A phenylalanine on a helix of the target, a bacterial type II toxin-antitoxin system RelE/ParE family toxin, forms a hydrophobic patch with a nearby isoleucine and valine. The binder is an antibody Fv modelled across this patch and the surface beside it. All structures and outcomes here come from computation, not measurement.

Target: MPRLVYLAAAQRDPLAILDYIIRESGSLAVGGAFVDRLQAHCEKLASLPGTMGRARPELLPDIRSSAYGSYVIFFRYRDEALEIVNVLEGHRDIESMFGQPPPD

Starting design: VH: EVQLVESGGGLIQPGGSLRLSCAASGLTYSNPQSSWVRQAPGKGLEWVSVIISPSDIYYADSVKGRFTISRDNSKNTLYLQMNSLRAEDTAVYYCARRDFDGESWGQGTLVTVSS VL: DIQMTQSPSSLSASVGDRVTITCQASQDSIDILNWYQQKPGKAPKLLIYDADILQTGVPSRFSGSGSGTDFTFTISSLQPEDIATYYCQQEFNDQHTFGQGTRLEIK

In silico complex, binder last:
């Protein structure tokens, strides 16, 4: 099965999501459960045959996306891996966020 | 503990328009995944539309170009503008809201399209 | 359009039976597959998210499995309150399609 890899921004995104949900719900348990489900979904996405998600060449040439709740998972296939580039809340201006390439 | 209440259903002639509302109350979070699902009398569930974000709005093929989903977060209200209504649009329309800790559904509002 | 086909369309089973319902996609690109329960006169209720994640407050006798195009929903020991119609739903970016439903009755 392909490796699941989180790039630098995507390593930080679950922490920001957790912090937001704790502030909104008042509950570490609710935030932790959502982040755990999000990470489990990324693992399943990497385990599925074929190329998953929707191609987003308007953002970057090899970027794909898959929605999960109100968040959008941005990823790409590289070197026998599925690389998670970002996980962003969908109301953001996604095009301006991808105006700066993600760090390697 | 989110409660959803749909309104705006009723009897309308073919070609007419209706606007459905879905008001959320209770413990709510900003920018949930919100959707409309319909069920014709005696039939199964049919997905109508979803709004994930202002840039991620999708429609079933049967309603594209006629229906518009929108959301007013300041009022915690989801809308479905239905234009050019047809008899096959007759159904109970449910709204659904998915937050990070669950999914809530309204009770449904009946839309009847009949001459 | 992705089509979701449930089998069987209806079934009758006794209390205590193991019940299995299947859902098959018309193409091989399914991101999220969910299972819903709808009791007569009520709104649907999400039971299982993303193939196998049991929702809060849902009894452990309900389970889901599968990937790709073939998914299974199981009730390990049927209870009287499980009379309902069960739907699968796929979520793939621009389509959130329900199966046609499976009506479950207690004999």
């Amino acid at each position: 099965m392909p490796r699941l890899v989180y790039l630098a921004a995507a390593q930080r995104d679950p922490l920001a999501i957790l912090d937001y949900i704790i502030r909104e719900s008042g509950s570490l348990a609710v935030g932790g459960a959502f982040v755990d489900r999000l990470q489990a979904h990324c693992e399943k996405l990497a385990s599925l045959p074929g190329t998953m998600g929707r191609a987003r060449p308007e953002l970057l040439p090899d970027i794909r996306s898959s929605a999960y709740g109100s968040y959008v998972i941005f990823f790409r296939y590289r070197d026998e891996a599925l690389e998670i580039v970002n996980v962003l809340e969908g109301h953001r201006d996604i095009e301006s966020m991808f105006g700066q390439p993600p760090p390697d | 503990e989110v409660q959803l209440v749909e309104s705006g259903g009723g009897l309308i002639q073919p070609g007419g328009s209706l606007r459905l509302s879905c008001a959320a109350s209770g413990l709510t979070y900003s920018n949930p995944q919100s959707s409309w699902v319909r069920q014709a009398p005696g039939k199964g569930l049919e997905w109508v539309s979803v709004i994930i974000s202002p840039s991620d709005i999708y429609y079933a093929d049967s309603v594209k170009g006629r229906f518009t989903i929108s959301r007013d977060n300041s009022k915690n209200t989801l809308y479905l503008q239905m234009n050019s209504l047809r008899a096959e649009d007759t159904a109970v329309y449910y709204c659904a809201r998915r937050d990070f800790d669950g999914e809530s559904w309204g009770q449904g509002t009946l839309v009847t399209v009949s001459s | 359009d992705i089509q979701m086909t449930q089998s069987p369309s209806s079934l009758s089973a006794s209390v205590g039976d193991r019940v299995t319902i299947t859902c098959q996609a018309s193409q091989d690109s399914i991101d999220i597959l969910n299972w819903y329960q709808q009791k007569p006169g009520k709104a649907p209720k999400l039971l299982i998210y993303d193939a196998d994640i049991l929702q809060t407050g849902v009894p452990s006798r309900f389970s889901g499995s599968g990937s790709g195009t073939d998914f299974t929903f199981t009730i390990s020991s049927l209870q009287p309150e499980d009379i309902a119609t069960y739907y699968c739903q796929q979520e793939f970016n621009d389509q959130h399609t329900f199966g046609q439903g499976t009506r479950l009755e207690i004999k």

Numbering runs sequentially along each chain. Each mutant is compared with the parent sequence, the best design so far.

## Mutant 1

What does heavy-chain F100T do?

Result: It ranks worse. Heavy-chain Phe100 lies against target Ile21, Val30 and Phe34 and makes a backbone hydrogen bond to Arg37. Threonine keeps only the Ile21 and Phe34 contacts, and is probably too small to cover the patch.

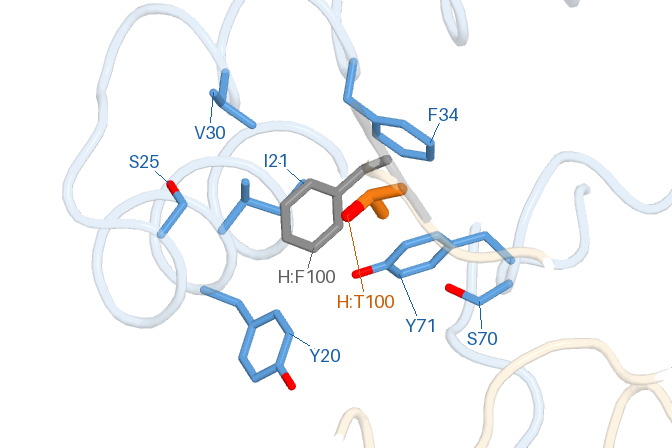
Heavy-chain F100T is shown with the old side chain gray, the new one orange and target residues, including Ile21, Val30 and Phe34, blue. Throughout, dashed lines are the polar contacts of just the one model drawn; the text counts only contacts that most of the models share.

## Mutant 2

How does light-chain D31Y fare?

Result: It ranks about the same and is not kept. A hydrogen bond to target Ser66 gives way to a backbone bond to Lys44. Light-chain Ile30 gains packing while hydrogen bonds disappear elsewhere, suggesting an even trade.

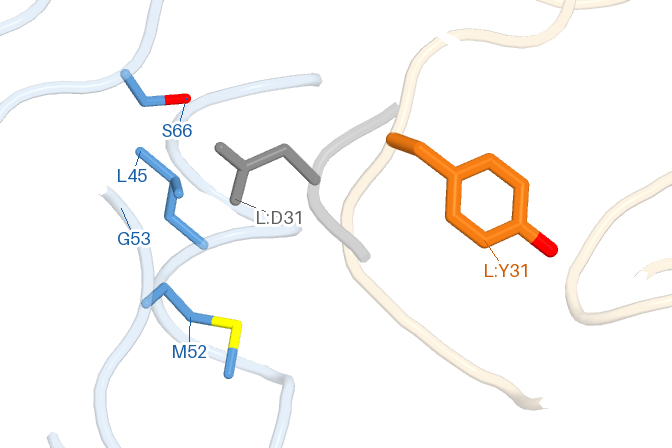
Light-chain D31Y appears with target Leu45, Met52 and Ser66.

## Mutant 3

What follows from heavy-chain F100Y?

Result: It is predicted to be harmless, and the parent sequence stays. Like threonine, tyrosine contacts target Ile21 and Phe34 but loses Val30 and Arg37. The contacts do not explain the different outcomes, though an aromatic ring may fill the space better.

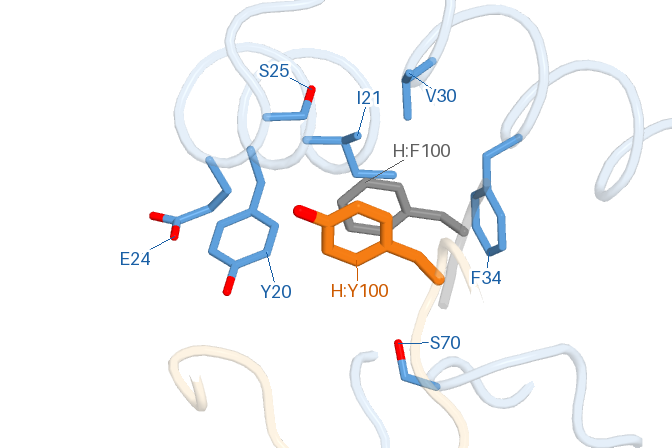
Heavy-chain F100Y appears with target Ile21, Val30 and Phe34.

## Mutant 4

How does heavy-chain F100Q compare?

Result: This is a poorer predicted binder. Glutamine retains target Phe34 and the backbone bond to Arg37, but loses Ile21 and Val30. A flexible, polar amide seems a poor substitute for a ring among these nonpolar groups.

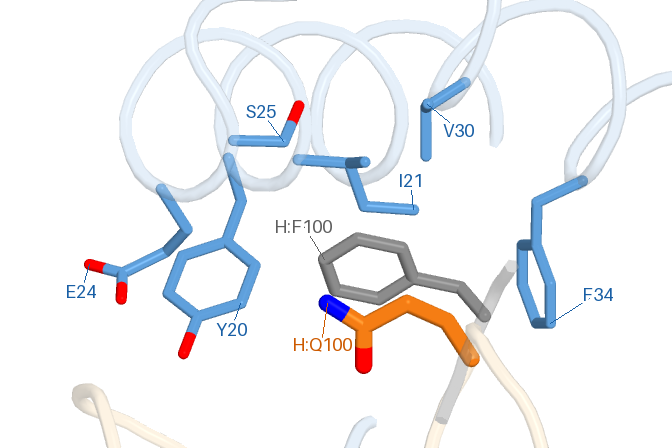
Heavy-chain F100Q appears with target Ile21, Val30 and Phe34.

## Mutant 5

What happens with heavy-chain D56W and light-chain D31Y/N93W together?

Result: The predicted loss is large. In the parent sequence, heavy-chain Asp56 grazes target Arg56 and Val72, light-chain Asp31 bonds to target Ser66, and light-chain Asn93 rests against target Arg54. The mutant cannot be placed reliably, so its contacts are unknown. Since D31Y alone is tolerated, suspicion falls on one or both bulky tryptophans, or on the combination.

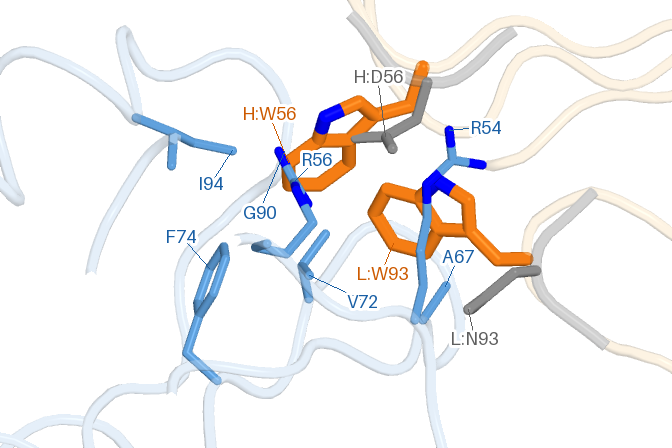
Light-chain N93W and heavy-chain D56W are overlaid on the parent pose, with target Arg54, Arg56 and Val72.

## Mutant 6

What is the effect of heavy-chain P32S?

Result: It ranks better and becomes the parent sequence. Both residues only brush target Ser70, but neighbouring heavy-chain Asn31 gains hydrogen bonds to target Tyr20 and Tyr71, and packs against Tyr20 instead of His91. Removing the rigid proline may let CDR-H1 settle more favorably.

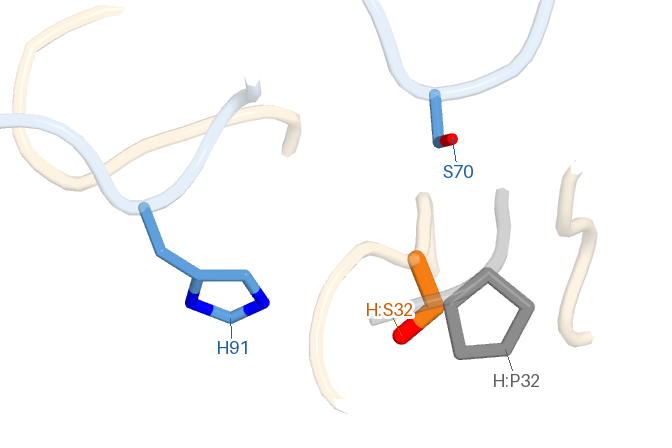
Heavy-chain P32S appears with target Ser70 and His91.

## Mutant 7

How does light-chain D50E fare?

Result: It is level by the score and is not kept. The longer acid stays against target Tyr68 and adds a hydrogen bond to it, but gives up a hydrogen bond to His41 and a salt bridge with Lys44. These changes may cancel.

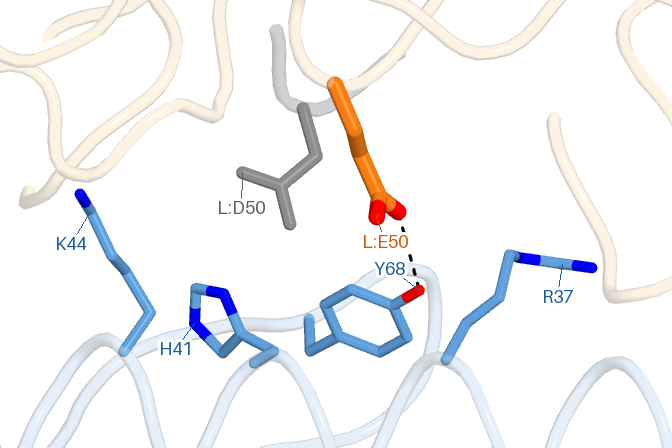
Light-chain D50E appears with target His41, Lys44 and Tyr68.

## Mutant 8

What does heavy-chain Q33R do alongside light-chain I32L/D50E?

Result: The mutant is superior by the score, and all three mutations carry forward. Heavy-chain Arg33 reaches target Gly69 and bonds to its backbone, where glutamine hardly made contact. Light-chain Leu32 preserves packing against target His41 and Tyr68. Light-chain Glu50 trades target His41 and Lys44 for a salt bridge with Arg37 and a hydrogen bond to Tyr68. No single mutation can be credited.

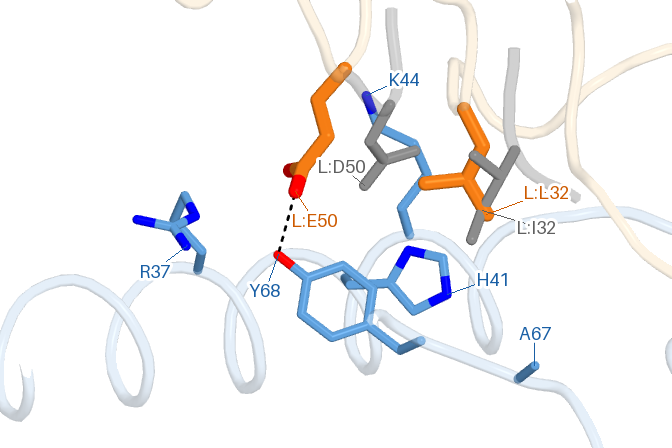
Light-chain I32L/D50E appears with target Arg37, His41 and Tyr68.

## Mutant 9

What follows from heavy-chain D56I?

Result: It is predicted to be harmful. Isoleucine in this CDR-H2 position keeps target Val72 and adds Phe74, but loses the salt bridge with Arg56. The charge pairing appears to matter more than extra hydrophobic contact.

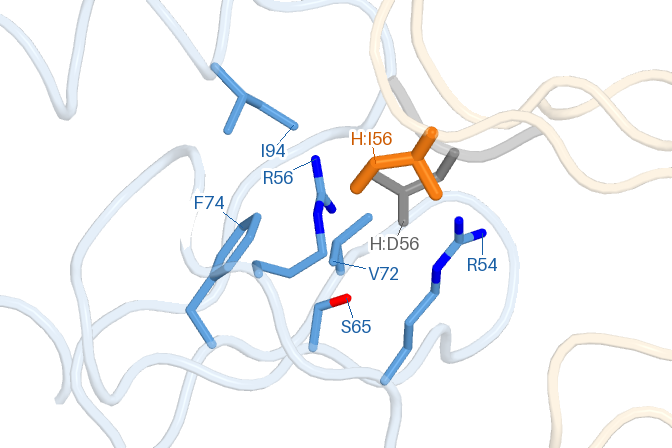
Heavy-chain D56I appears with target Arg56, Val72 and Phe74.

## Mutant 10

What does the light-chain reversion E50D do?

Result: The ranking is about the same, so glutamate stays. Aspartate retains both interactions with target Tyr68 but loses the Arg37 salt bridge. That bridge seems dispensable, and the gain in mutant 8 more likely comes from one or both of its other mutations.

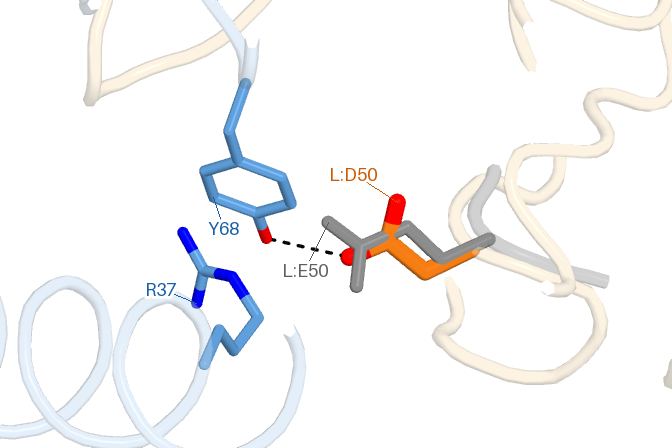
Light-chain E50D appears with target Arg37 and Tyr68.

## Mutant 11

How does light-chain H96Y compare?

Result: It is a better predicted binder and the new parent sequence. Histidine has no lasting target contact, and tyrosine only skims target Ala67. Heavy-chain contacts are both gained and lost, so the effect may be indirect, with no clear explanation.

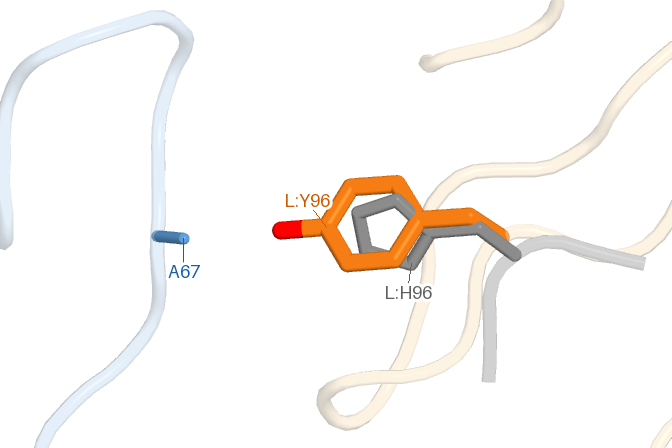
Light-chain H96Y appears with target Ala67.

## Mutant 12

What happens with heavy-chain Y29F/S32T and light-chain Y96G?

Result: The mutant is inferior by the score. Without its hydroxyl, heavy-chain residue 29 no longer rests against target Glu24, while heavy-chain Thr32, like serine, brushes target Ser70. Light-chain Gly96 loses the faint contact with target Ala67. Heavy-chain Ser30 and Asn31 also lose hydrogen bonds to target Tyr20, a plausible cause that cannot be assigned to one mutation.

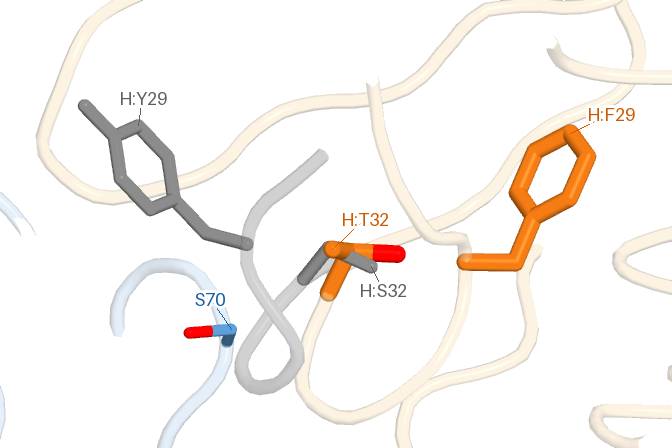
Heavy-chain Y29F/S32T appears with target Ser70, the old binder overlaid on the new pose.

## Mutant 13

How does heavy-chain D101L fare with light-chain S29T/D94E?

Result: The set brings a predicted gain and is carried forward. Light-chain residue 94 exchanges packing and a salt bridge with target Arg54 for a hydrogen bond to the Ala67 backbone. Heavy-chain Leu101 just reaches target Val30, where aspartate had no stable contact, and light-chain residue 29 remains off the interface. Removing a charge beside the hydrophobic patch may help, as may glutamate's reach, but neither is isolated.

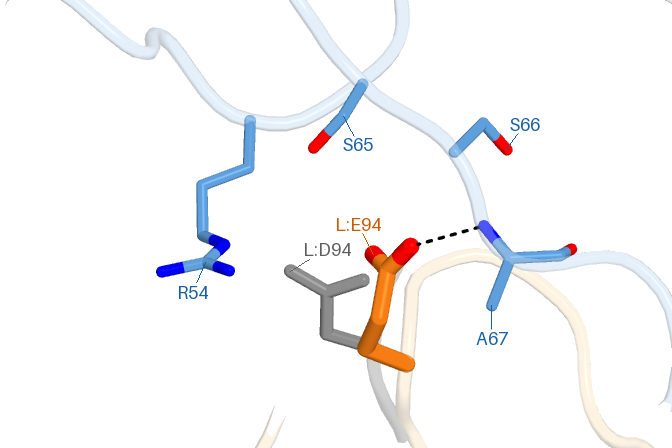
Light-chain D94E appears with target Arg54 and Ala67.

## Mutant 14

What is the effect of light-chain Y49N?

Result: It is predicted to be harmless but is not adopted. This framework position loses its packing against target Arg37, and heavy-chain Phe100 loses target Phe34. The contacts do not explain why these losses cost so little.

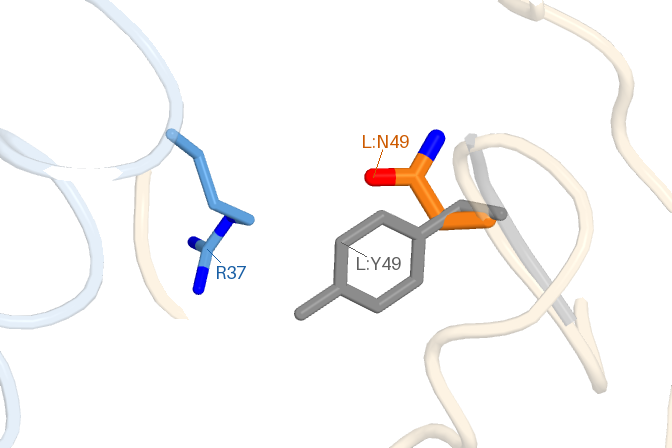
Light-chain Y49N appears with target Arg37.

## Mutant 15

What does light-chain I30L do?

Result: It ranks level with the parent sequence, which stays. Both isomers nestle against target His41, Lys44, Leu45 and Leu48, suggesting that this surface accepts either branching pattern.

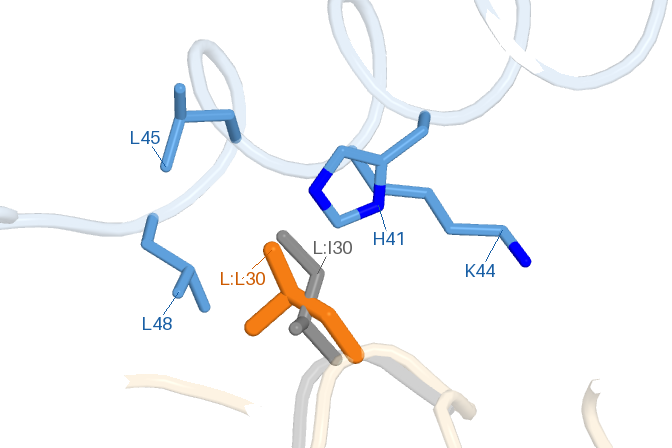
Light-chain I30L appears with target His41, Lys44, Leu45 and Leu48.

## Mutant 16

How does heavy-chain S32Y compare?

Result: There is no clear predicted gain or loss, so serine remains. Tyrosine grazes target His91 as well as Ser70, while its heavy-chain neighbours lose a bond to target Ser70 and packing against Gly69. The position apparently has room for a ring.

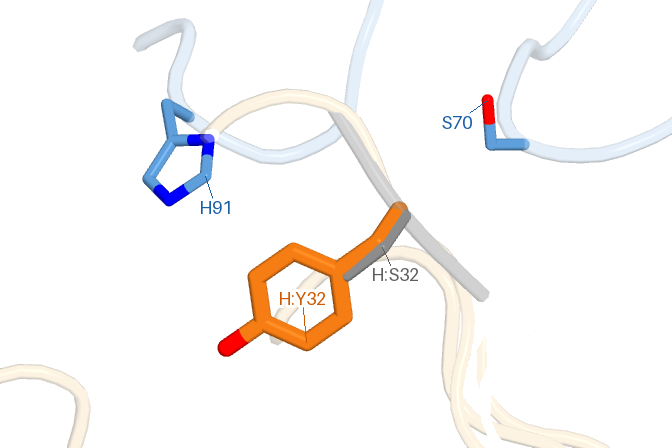
Heavy-chain S32Y appears with target Ser70 and His91.

## Mutant 17

What follows from heavy-chain S32T alone?

Result: It ranks about the same and is not kept. Threonine makes the same marginal contact with target Ser70. This points toward the other mutations as the problem in mutant 12, and supports proline removal as the benefit in mutant 6.

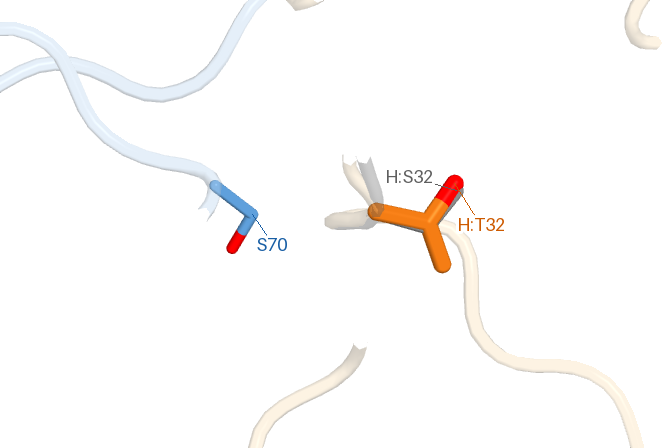
Heavy-chain S32T appears with target Ser70.

## What the predictions favor

Mutant 13 is the best design overall and ranks far better than the start. It carries heavy-chain P32S/Q33R/D101L and light-chain S29T/I32L/D50E/D94E/H96Y.

Final design: VH: EVQLVESGGGLIQPGGSLRLSCAASGLTYSNSRSSWVRQAPGKGLEWVSVIISPSDIYYADSVKGRFTISRDNSKNTLYLQMNSLRAEDTAVYYCARRDFLGESWGQGTLVTVSS VL: DIQMTQSPSSLSASVGDRVTITCQASQDTIDLLNWYQQKPGKAPKLLIYEADILQTGVPSRFSGSGSGTDFTFTISSLQPEDIATYYCQQEFNEQYTFGQGTRLEIK

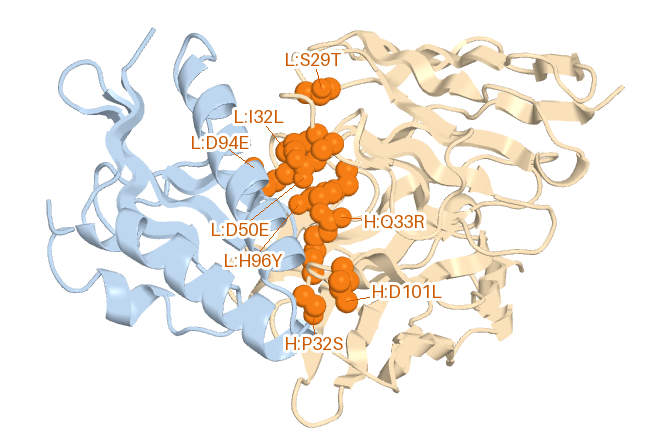
The final complex shows the target in pale blue, the binder in pale orange and the mutated side chains as orange spheres.

The predictions favor an aromatic ring at heavy-chain 100 against target Ile21 and Phe34, and aspartate at heavy-chain 56 facing target Arg54 and Arg56. Polar heavy-chain Ser30 and Asn31 bond to target Tyr20, apparently helped by replacing proline at heavy-chain 32, where serine, threonine and tyrosine all serve. Tyrosine is favored over histidine at light-chain 96. Heavy-chain Arg33 and Leu101 and light-chain Leu32 and Glu94 are supported only as members of groups.

In the modelled light-chain interface, position 30 accepts isoleucine or leucine against target Leu45 and Leu48, and position 50 accepts either acid beside target Tyr68. Light-chain Phe92 adds hydrophobic packing but is untested.

The predictions disfavor nonaromatic polar residues at heavy-chain 100, a hydrophobic replacement at heavy-chain 56, the combination placing tryptophans near the target's arginines, and changes that pull CDR-H1 away from target Tyr20.